The target is bS20, a protein of the bacterial small ribosomal subunit, here from the FCB group.

Target sequence: MAYPLSTKKRIRQAEKSNRRNRHYKSLVRTEIKKFMATESRESGQEKLKKIYSLVDKVAQKGILHKNRAADIKSRLSRHLNTLN

The binder is an antibody Fv, numbered sequentially along each chain.

Starting design: VH: QVQLTESGPGLVAPSQSLSITCTVSGFDLAYAVIHWVRQPPGKGLEWLVVIRDSGNTYYNSALKSRLSISKDNSKSQVFLKMNSLQTDDTAMYYCARGSQMQYWGQGTTLTVSS VL: DIELTQSPATLSVTPGDSVSLSCRASQSISKRLHWYQQKSHESPRLLIKYVNELMSGIPSRFSGSGSGTDFTLSINSVETEDFGMYFCQQNFNGIATFGGGTKLEIK

Folding the sequences together gives this model.
């Protein structure tokens, strides 16, 4: 039978939250992939600023744990230092 | 597979201009750093120029007045032009990809002779 | 411009010998020094980046050391496939330079 009204609302809210979380995680992965493909330091510095802002935003929303966000930033900073 | 292929005129008379094309495949040129390097017969490697993914270009200072580099990302092509050719510009011309030139083409021979 | 001086110009050895090739920069380039091998009729191949980072597929008998202005490529127990030209290259200021090369030849 049909769910009670309060149960339908909870299901809809969970699906909306899951779609939002997947969107932001996909966006982070995409920006990291673009950064890792970039071969010059000047382009890498520009992209890194964007990724730092994005990762902080996503961590503030609770989608990434702050320790995971810090690990991502550390890894990307080390990669930047290999670029010329 | 990453590939770079140089193509050029082979033989050119002194005082004329060189135009060489590097055609690439297996990667997106818009993200890549591309160098030109030459090697006179029996001699060492001489770096000429780089075009970066940003579009910024940097030239060998001794040759800068005679060199230009450009690219067309949509065609996956990088172009080298050199003016006022002399016989000592005779060399193998290579294009190479990466900040540390990890990938090289096979090269194309240019002979400058009357 | 930063100059790289390689020595010796030629190194004649017997397979099994261990050798060291020198590259000296006219000013400090930190660790932005890379080594290439070029065999007869072939394009150059990157062996080592950033002084001592061996590229994938390069035998462990190759190693690099140094910093600042003095750099060394070492080959432990030279094999017949190792004969050819060796070039150092720097990219400290966004402009690249190659050394003059060292020819490693069979004696």
């Amino acid at each position: 039978m049909a769910y009670p009204l309060s149960t339908k609302k909870r299901i809809r809210q969970a699906e909306k939250s899951n779609r939002r979380n997947r969107h932001y995680k996909s966006l982070v992965r995409t920006e990291i992939k673009k950064f890792m493909a970039t071969e010059s330091r000047e382009s890498g510095q520009e992209k890194l600023k964007k990724i730092y802002s994005l990762v902080d935003k996503v961590a503030q929303k609770g989608i990434l744990h702050k320790n995971r966000a810090a690990d991502i930033k550390s890894r990307l900073s080390r990669h930047l230092n290999t670029l010329n | 597979q990453v590939q770079l292929t140089e193509s050029g005129p082979g033989l050119v008379a002194p005082s004329q201009s060189l135009s060489i094309t590097c055609t690439v495949s297996g990667f997106d040129l818009a993200y890549a750093v591309i160098h030109w390097v030459r090697q006179p017969p029996g001699k060492g490697l001489e770096w000429l120029v780089v075009i970066r993914d940003s579009g910024n270009t940097y030239y060998n200072s001794a040759l800068k007045s005679r060199l230009s580099i450009s690219k067309d990302n949509s065609k996956s092509q990088v172009f080298l032009k050199m003016n006022s050719l002399q016989t000592d510009d005779t060399a193998m011309y290579y294009c190479a990809r990466g900040s540390q030139m990890q990938y090289w083409g096979q090269g194309t021979t240019l002979t400058v002779s009357s | 411009d930063i100059e790289l001086t390689q020595s010796p110009a030629t190194l004649s050895v017997t397979p099994g010998d261990s050798v060291s090739l020198s590259c000296r920069a006219s000013q400090s380039i930190s660790k932005r020094l890379h080594w290439y091998q070029q065999k007869s009729h072939e394009s150059p191949r990157l062996l080592i980046k950033y002084v001592n980072e061996l590229m994938s597929g390069i035998p462990s008998r190759f190693s690099g050391s140094g910093s600042g202005t003095d750099f060394t490529l070492s080959i432990n127990s030279v094999e017949t496939e190792d004969f050819g030209m060796y070039f150092c290259q720097q990219n400290f200021n966004g402009i690249a330079t190659f050394g003059g090369g060292t020819k490693l030849e069979i004696k």

The site spans the target's T38–S40 loop, the helices on either side, and the chain's end at N84. All structures and binding outcomes here are computed, not measured. Each mutant is built from and compared with the template, the best design so far.

The first mutant combines heavy-chain R52Y/M101L with light-chain R32L. Heavy-chain R52 lies against target S40, forms a salt bridge with E42 and hydrogen-bonds to the N84 backbone, while heavy-chain M101 has no steady contact. Light-chain R32 hydrogen-bonds to target N84, near the like-charged R41. True or false: mutant and template are predicted to bind about equally?

Result: False; predicted binding is weaker. The mutant cannot be placed confidently on the target. Losing both arginines' polar contacts may contribute, but their effects cannot be separated.

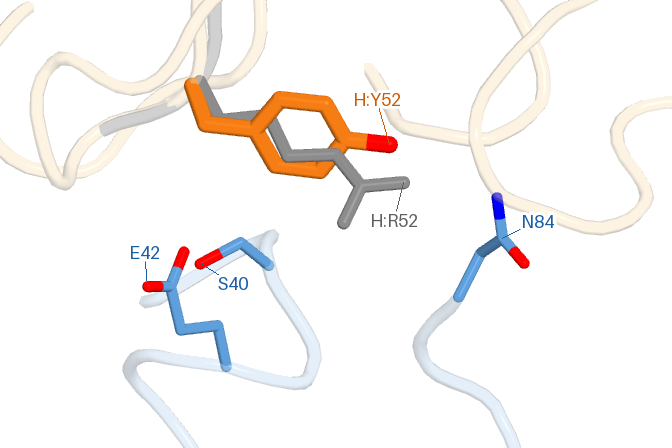
Heavy-chain R52Y, with the old side chain in gray, the new one in orange, and target S40, E42 and N84 in blue. Only one of the repeated predictions is pictured each time, with dashes for its possible hydrogen bonds; the text goes by what most predictions agree on, which may be fewer bonds.

Heavy-chain Y31 rests on target A37 and shares a backbone hydrogen bond with E39. Heavy-chain S99 also bonds to that target backbone, and light-chain G94 has no regular partner. Will heavy-chain Y31V/S99K with light-chain G94N strengthen predicted binding?

Result: No, it weakens, and no reliable pose emerges. Valine may be too short to cover the helix as tyrosine does, though any of the three mutations could be responsible.

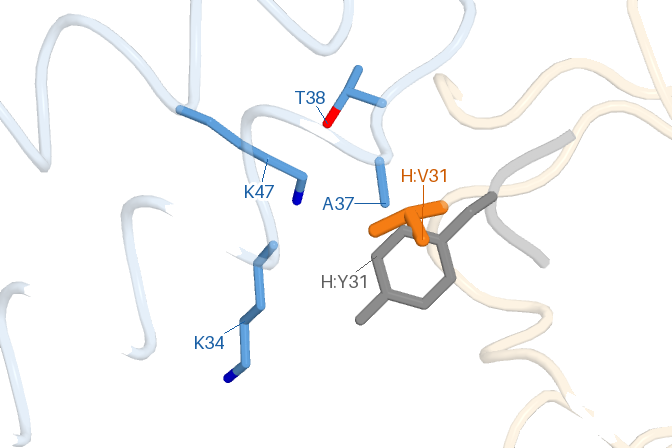
Heavy-chain Y31V beside target K34, A37, T38 and K47.

Next come heavy-chain S99N/Q100P and light-chain G94K. Heavy-chain S99 bonds to the target E39 backbone, heavy-chain Q100 grazes target T82, and light-chain G94 makes no lasting contact. Is predicted binding increased, decreased or unchanged?

Result: Increased, and this mutant becomes the template. Heavy-chain N99 hydrogen-bonds to target N84, light-chain K94 brushes it, and heavy-chain P100 has no steady contact. Light-chain R32 and N91 add hydrogen bonds along the target's tail, while some contacts at E39 and S40 disappear. A firmer hold on the tail may explain the trio's gain.

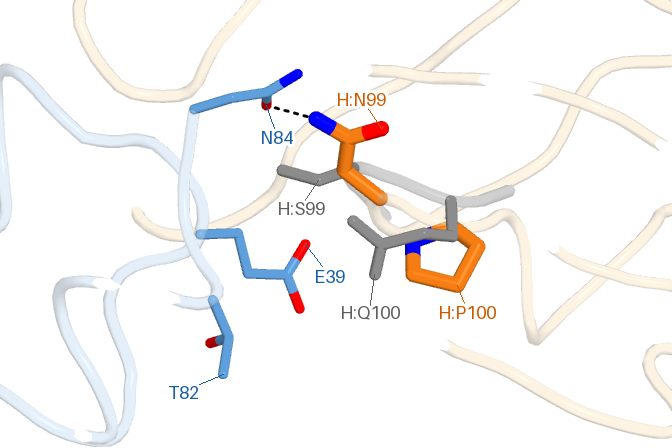
Heavy-chain S99N/Q100P with target E39, T82 and N84.

Heavy-chain R52 still contacts target S40, E42 and N84. Light-chain R32, near target R41, now bonds to the backbone of N81, T82 and L83, and light-chain N93 bonds through its backbone to target N84. True or false: heavy-chain R52Y with light-chain R32K/N93S leaves predicted binding about the same?

Result: False; it falls. Heavy-chain Y52 keeps only target S40, light-chain K32 shifts to target N84, and light-chain S93 loses contact. Heavy-chain N99 also releases the tail. Added contacts from heavy-chain Y31 and R97 apparently do not make up for these losses.

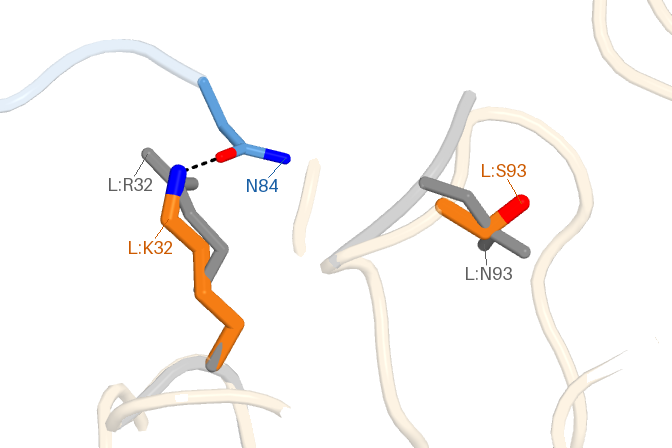
Light-chain R32K/N93S near target N84, with the old binder laid onto the new pose.

Heavy-chain R52Y and light-chain R32K/V51A replace the same arginines, which hold target E42 and the tail, plus a valine with no steady contact. Is this mutant expected to engage the target more strongly?

Result: No, much less strongly. Its pose is uncertain, so contacts cannot explain the size of the drop. The valine might support its loop without touching the target.

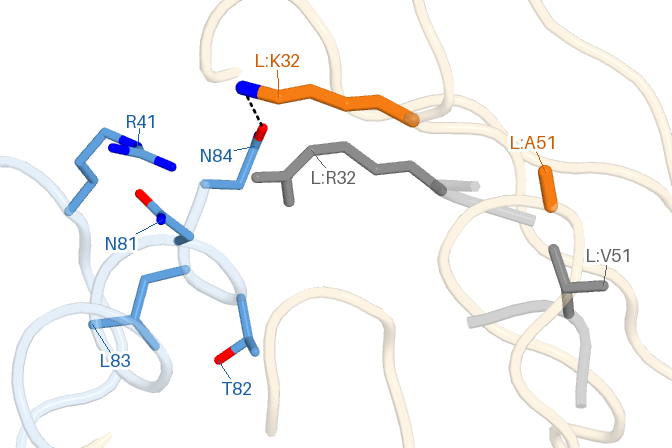
Light-chain R32K/V51A with target R41 and N81–N84.

Now heavy-chain R52Y joins light-chain R32K/F92Y. The arginines hold target E42 and the tail, and light-chain F92 only skims target N84. Does predicted binding rise, fall or stay level?

Result: It falls, with no dependable pose. Nothing suggests that the added hydroxyl at light-chain 92 offsets the arginine changes.

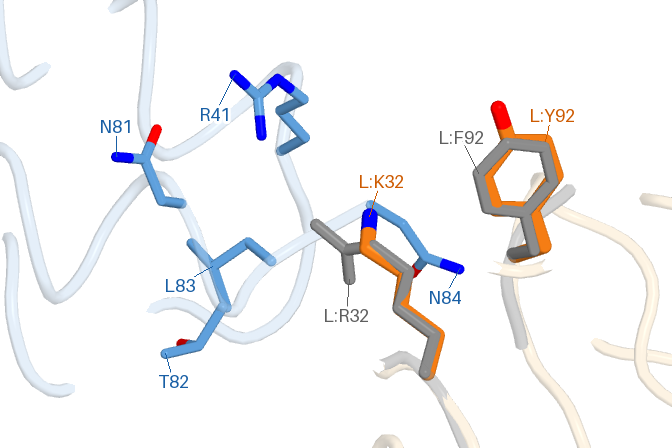
Light-chain R32K/F92Y laid onto the template's pose, with target R41 and N81–N84.

Heavy-chain R52Y with light-chain K31N/F92Y changes the arginine bridging target E42, a lysine with no stable contact, and the phenylalanine at the edge of target N84. True or false: the predictions put it about level with the template?

Result: False; it comes out weaker. Heavy-chain Y52 touches only target S40, and the new light-chain residues add no contacts. Heavy-chain Y31 and V33 regain loop contacts, but heavy-chain S54 and N99 lose theirs with target E42 and N84. The forfeited salt bridge and tail bonds plausibly go uncompensated here.

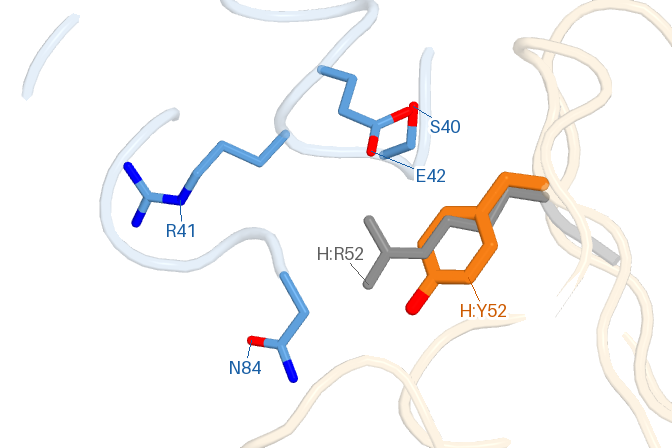
Heavy-chain R52Y with target S40, R41, E42 and N84.

Heavy-chain D53 hydrogen-bonds to target S40 and the E39–S40 backbone. Light-chain Y50 bonds to the target T82 backbone, and light-chain K94 lightly meets target N84. Will heavy-chain D53S with light-chain Y50F/K94R improve predicted binding?

Result: No, it is far weaker, and the mutant has no trustworthy placement. Aspartate suits the backbone NH and hydroxyl groups at the start of a helix, and a shorter, neutral serine may not replace it. It is not tested alone, however.

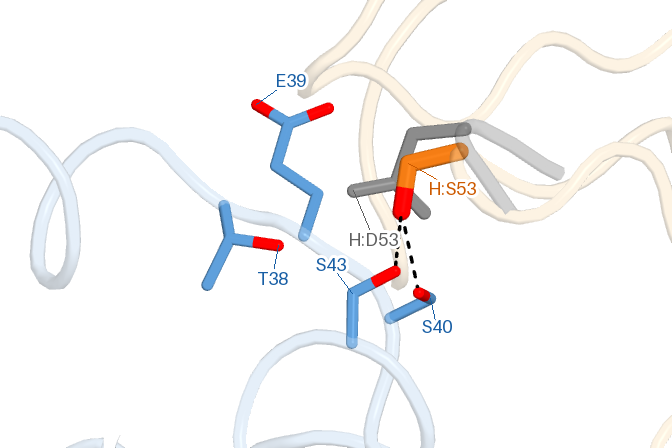
Heavy-chain D53S with target T38, E39, S40 and S43.

Consider heavy-chain Y58N/R97K with light-chain N91Y. Heavy-chain Y58 grazes target E42, heavy-chain R97 forms a salt bridge with target E39, and light-chain N91 bonds through its backbone to target N84. Is the expected effect an increase, a decrease or no change?

Result: A large decrease, without a credible pose. Lysine may miss arginine's two-pronged hold on glutamate, or the bulky new tyrosine may crowd the tail.

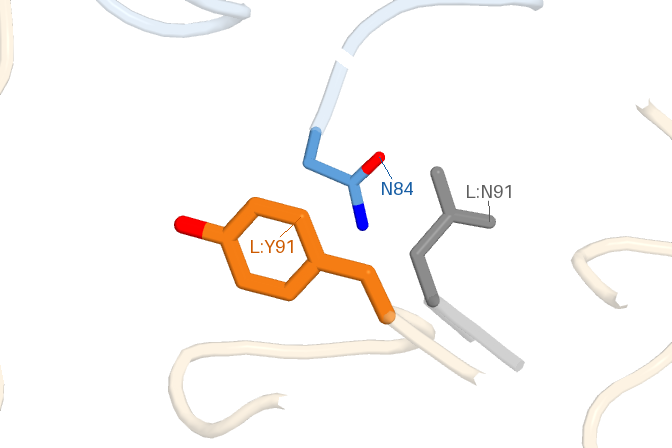
Light-chain N91Y beside target N84.

Heavy-chain R52Y and light-chain K31N/R32K alter the arginines at target E42 and the tail, along with a lysine that has no regular partner. True or false: modelled binding stays about equal?

Result: False; it weakens. The pose is again unresolved, and the contacts cannot show which change matters.

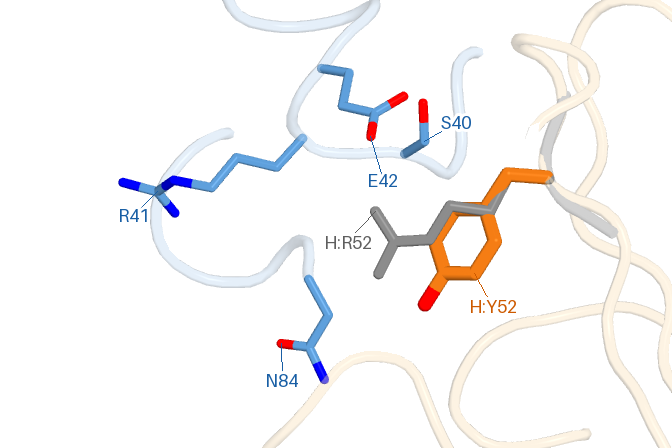
Heavy-chain R52Y near target S40, R41, E42 and N84.

Heavy-chain R52Y/G98K with light-chain R32K changes the arginines holding target E42 and the tail, and a glycine that just reaches target E39. Will it be predicted to bind more strongly?

Result: Yes, and it becomes the template. Heavy-chain K98 lies along target E39 and forms a salt bridge with it. Heavy-chain Y52 covers target S40 and E42, and light-chain K32 packs against and bonds to target N84. Heavy-chain Y31 gains target K34, T38 and E39, although heavy-chain S54 and N99 each lose a contact. A second positive charge at the glutamate could explain why this combination differs from its relatives, but G98K is never tested by itself.

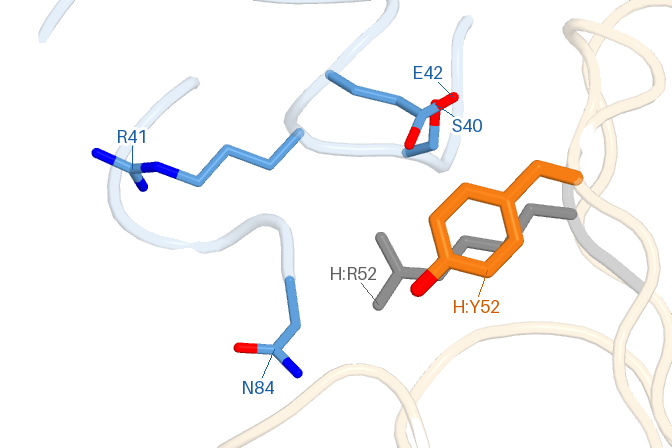
Heavy-chain R52Y against target S40, R41, E42 and N84.

Heavy-chain V33 sits on target E39 and S40, with a backbone hydrogen bond to E39. Heavy-chain N56 bonds to target E42, and heavy-chain K98 pairs with target E39. Does heavy-chain V33Y/N56R/K98Y raise, lower or preserve predicted binding?

Result: It lowers it sharply, leaving no convincing pose. Two new rings may overcrowd the space around target E39, which also loses a charged partner.

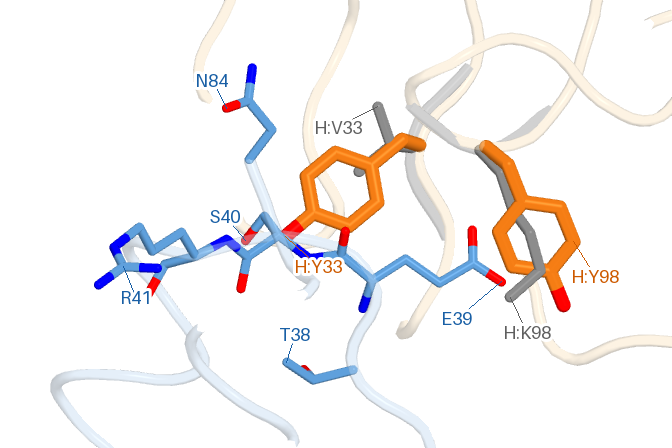
Heavy-chain V33Y/K98Y laid onto the template's pose, with target T38–R41 and N84.

Take heavy-chain A30T with light-chain Y50S/E53T. Only light-chain Y50 has a steady contact, its hydrogen bond to the target T82 backbone. True or false: mutant and template are expected to bind about equally?

Result: False; the mutant is predicted to bind better and becomes the template. None of the new residues consistently touches the target. Heavy-chain N99 gains packing and a backbone hydrogen bond at target N84, while light-chain K32 and N91 each lose a contact there and heavy-chain Y31 leaves target T38. The contacts do not clearly explain the gain, though the tail may settle differently.

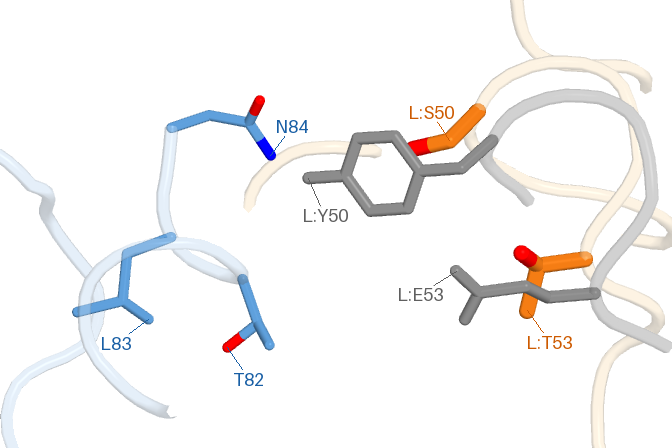
Light-chain Y50S/E53T with target T82, L83 and N84.

Heavy-chain V33 contacts target E39 and S40, heavy-chain R97 packs on and pairs with target E39, and light-chain K32 bonds to target N84 near R41. Will heavy-chain V33N/R97G with light-chain K32Q tighten modelled binding?

Result: No, it is much weaker. Heavy-chain N33 keeps target E39 but loses S40, heavy-chain G97 loses contact, and light-chain Q32 only brushes the tail. Heavy-chain K98 stops packing on the glutamate, and heavy-chain N99 moves from the tail to it. Despite a few gains elsewhere, the loss of charged and close-fitting partners around target E39 probably hurts.

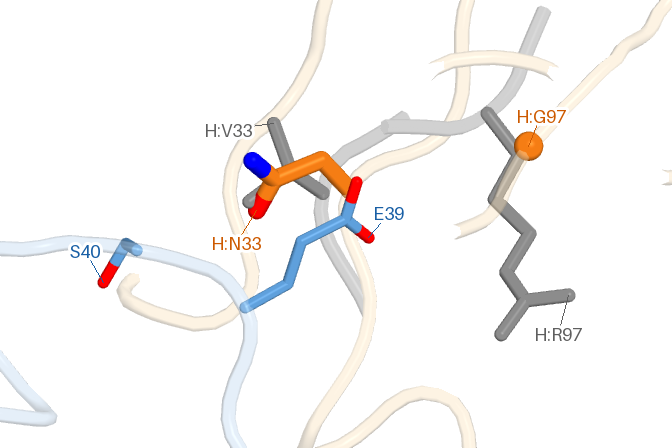
Heavy-chain V33N/R97G with target E39 and S40.

Heavy-chain D53 hydrogen-bonds to target S40 and S43, while heavy-chain A32 and S54 make glancing contact with target E39 and S43, respectively. Under heavy-chain A32T/D53N/S54R, is predicted binding increased, decreased or unchanged?

Result: Greatly decreased, and the pose is in doubt. Asparagine keeps aspartate's shape but not its charge, which may weaken the serine bonds. The two enlarged side chains could also interfere.

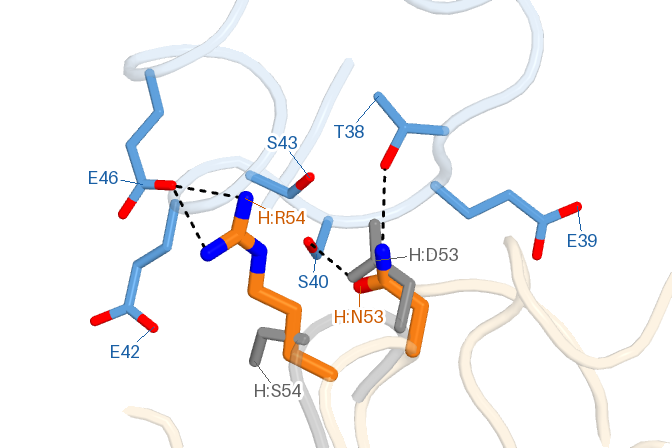
Heavy-chain A32T/D53N/S54R is represented by D53N/S54R, with target T38–S40, E42, S43 and E46.

In heavy-chain Y52I/D53F/K98R, the outgoing tyrosine rests on target S40, the aspartate bonds to target S40 and S43, and the lysine lies against target E39. True or false: predicted binding is about the same?

Result: False; it is far weaker. Heavy-chain I52 packs on target S40 and E42, heavy-chain F53 on target S43 and K47, and heavy-chain R98 forms a salt bridge with target E39. Heavy-chain Y58 also gains a bond to target E42. The extra contacts seem a poor exchange for the aspartate's hydrogen bonds, consistent with the other mutants at heavy-chain 53.

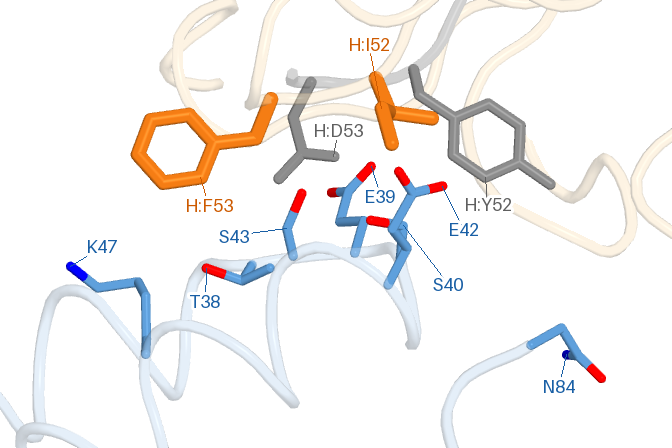
Heavy-chain Y52I/D53F with target T38–S40, E42, S43, K47 and N84.

The best design carries heavy-chain A30T/R52Y/G98K/S99N/Q100P and light-chain R32K/Y50S/E53T/G94K. It is predicted to bind far better than the start, with moderate confidence in the modelled interface.

Final design: VH: QVQLTESGPGLVAPSQSLSITCTVSGFDLTYAVIHWVRQPPGKGLEWLVVIYDSGNTYYNSALKSRLSISKDNSKSQVFLKMNSLQTDDTAMYYCARKNPMQYWGQGTTLTVSS VL: DIELTQSPATLSVTPGDSVSLSCRASQSISKKLHWYQQKSHESPRLLIKSVNTLMSGIPSRFSGSGSGTDFTLSINSVETEDFGMYFCQQNFNKIATFGGGTKLEIK

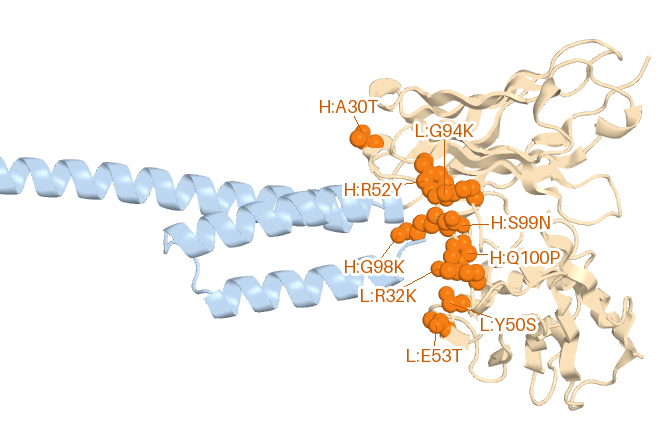
The final complex, with the target in pale blue, the binder in pale orange, and side chains that differ from the start as orange spheres.

The predictions favor a binder that surrounds target E39 with positive heavy-chain R97 and K98 and a compact heavy-chain V33. They favor an acidic hydrogen-bond acceptor, heavy-chain D53, at target S40 and S43, and a broad ring, heavy-chain Y31, across target K34, A37 and K47. Polar heavy-chain N56 meets target E42, while heavy-chain N99 and light-chain K32 hold target N84.

Every mutant that replaces heavy-chain V33, D53 or R97 has much weaker predicted binding, so these are best left alone, although each is changed only alongside other residues. The predictions also disfavor exchanging heavy-chain R52 and light-chain R32 without support: tyrosine and lysine there come out ahead only in the combination that includes heavy-chain K98.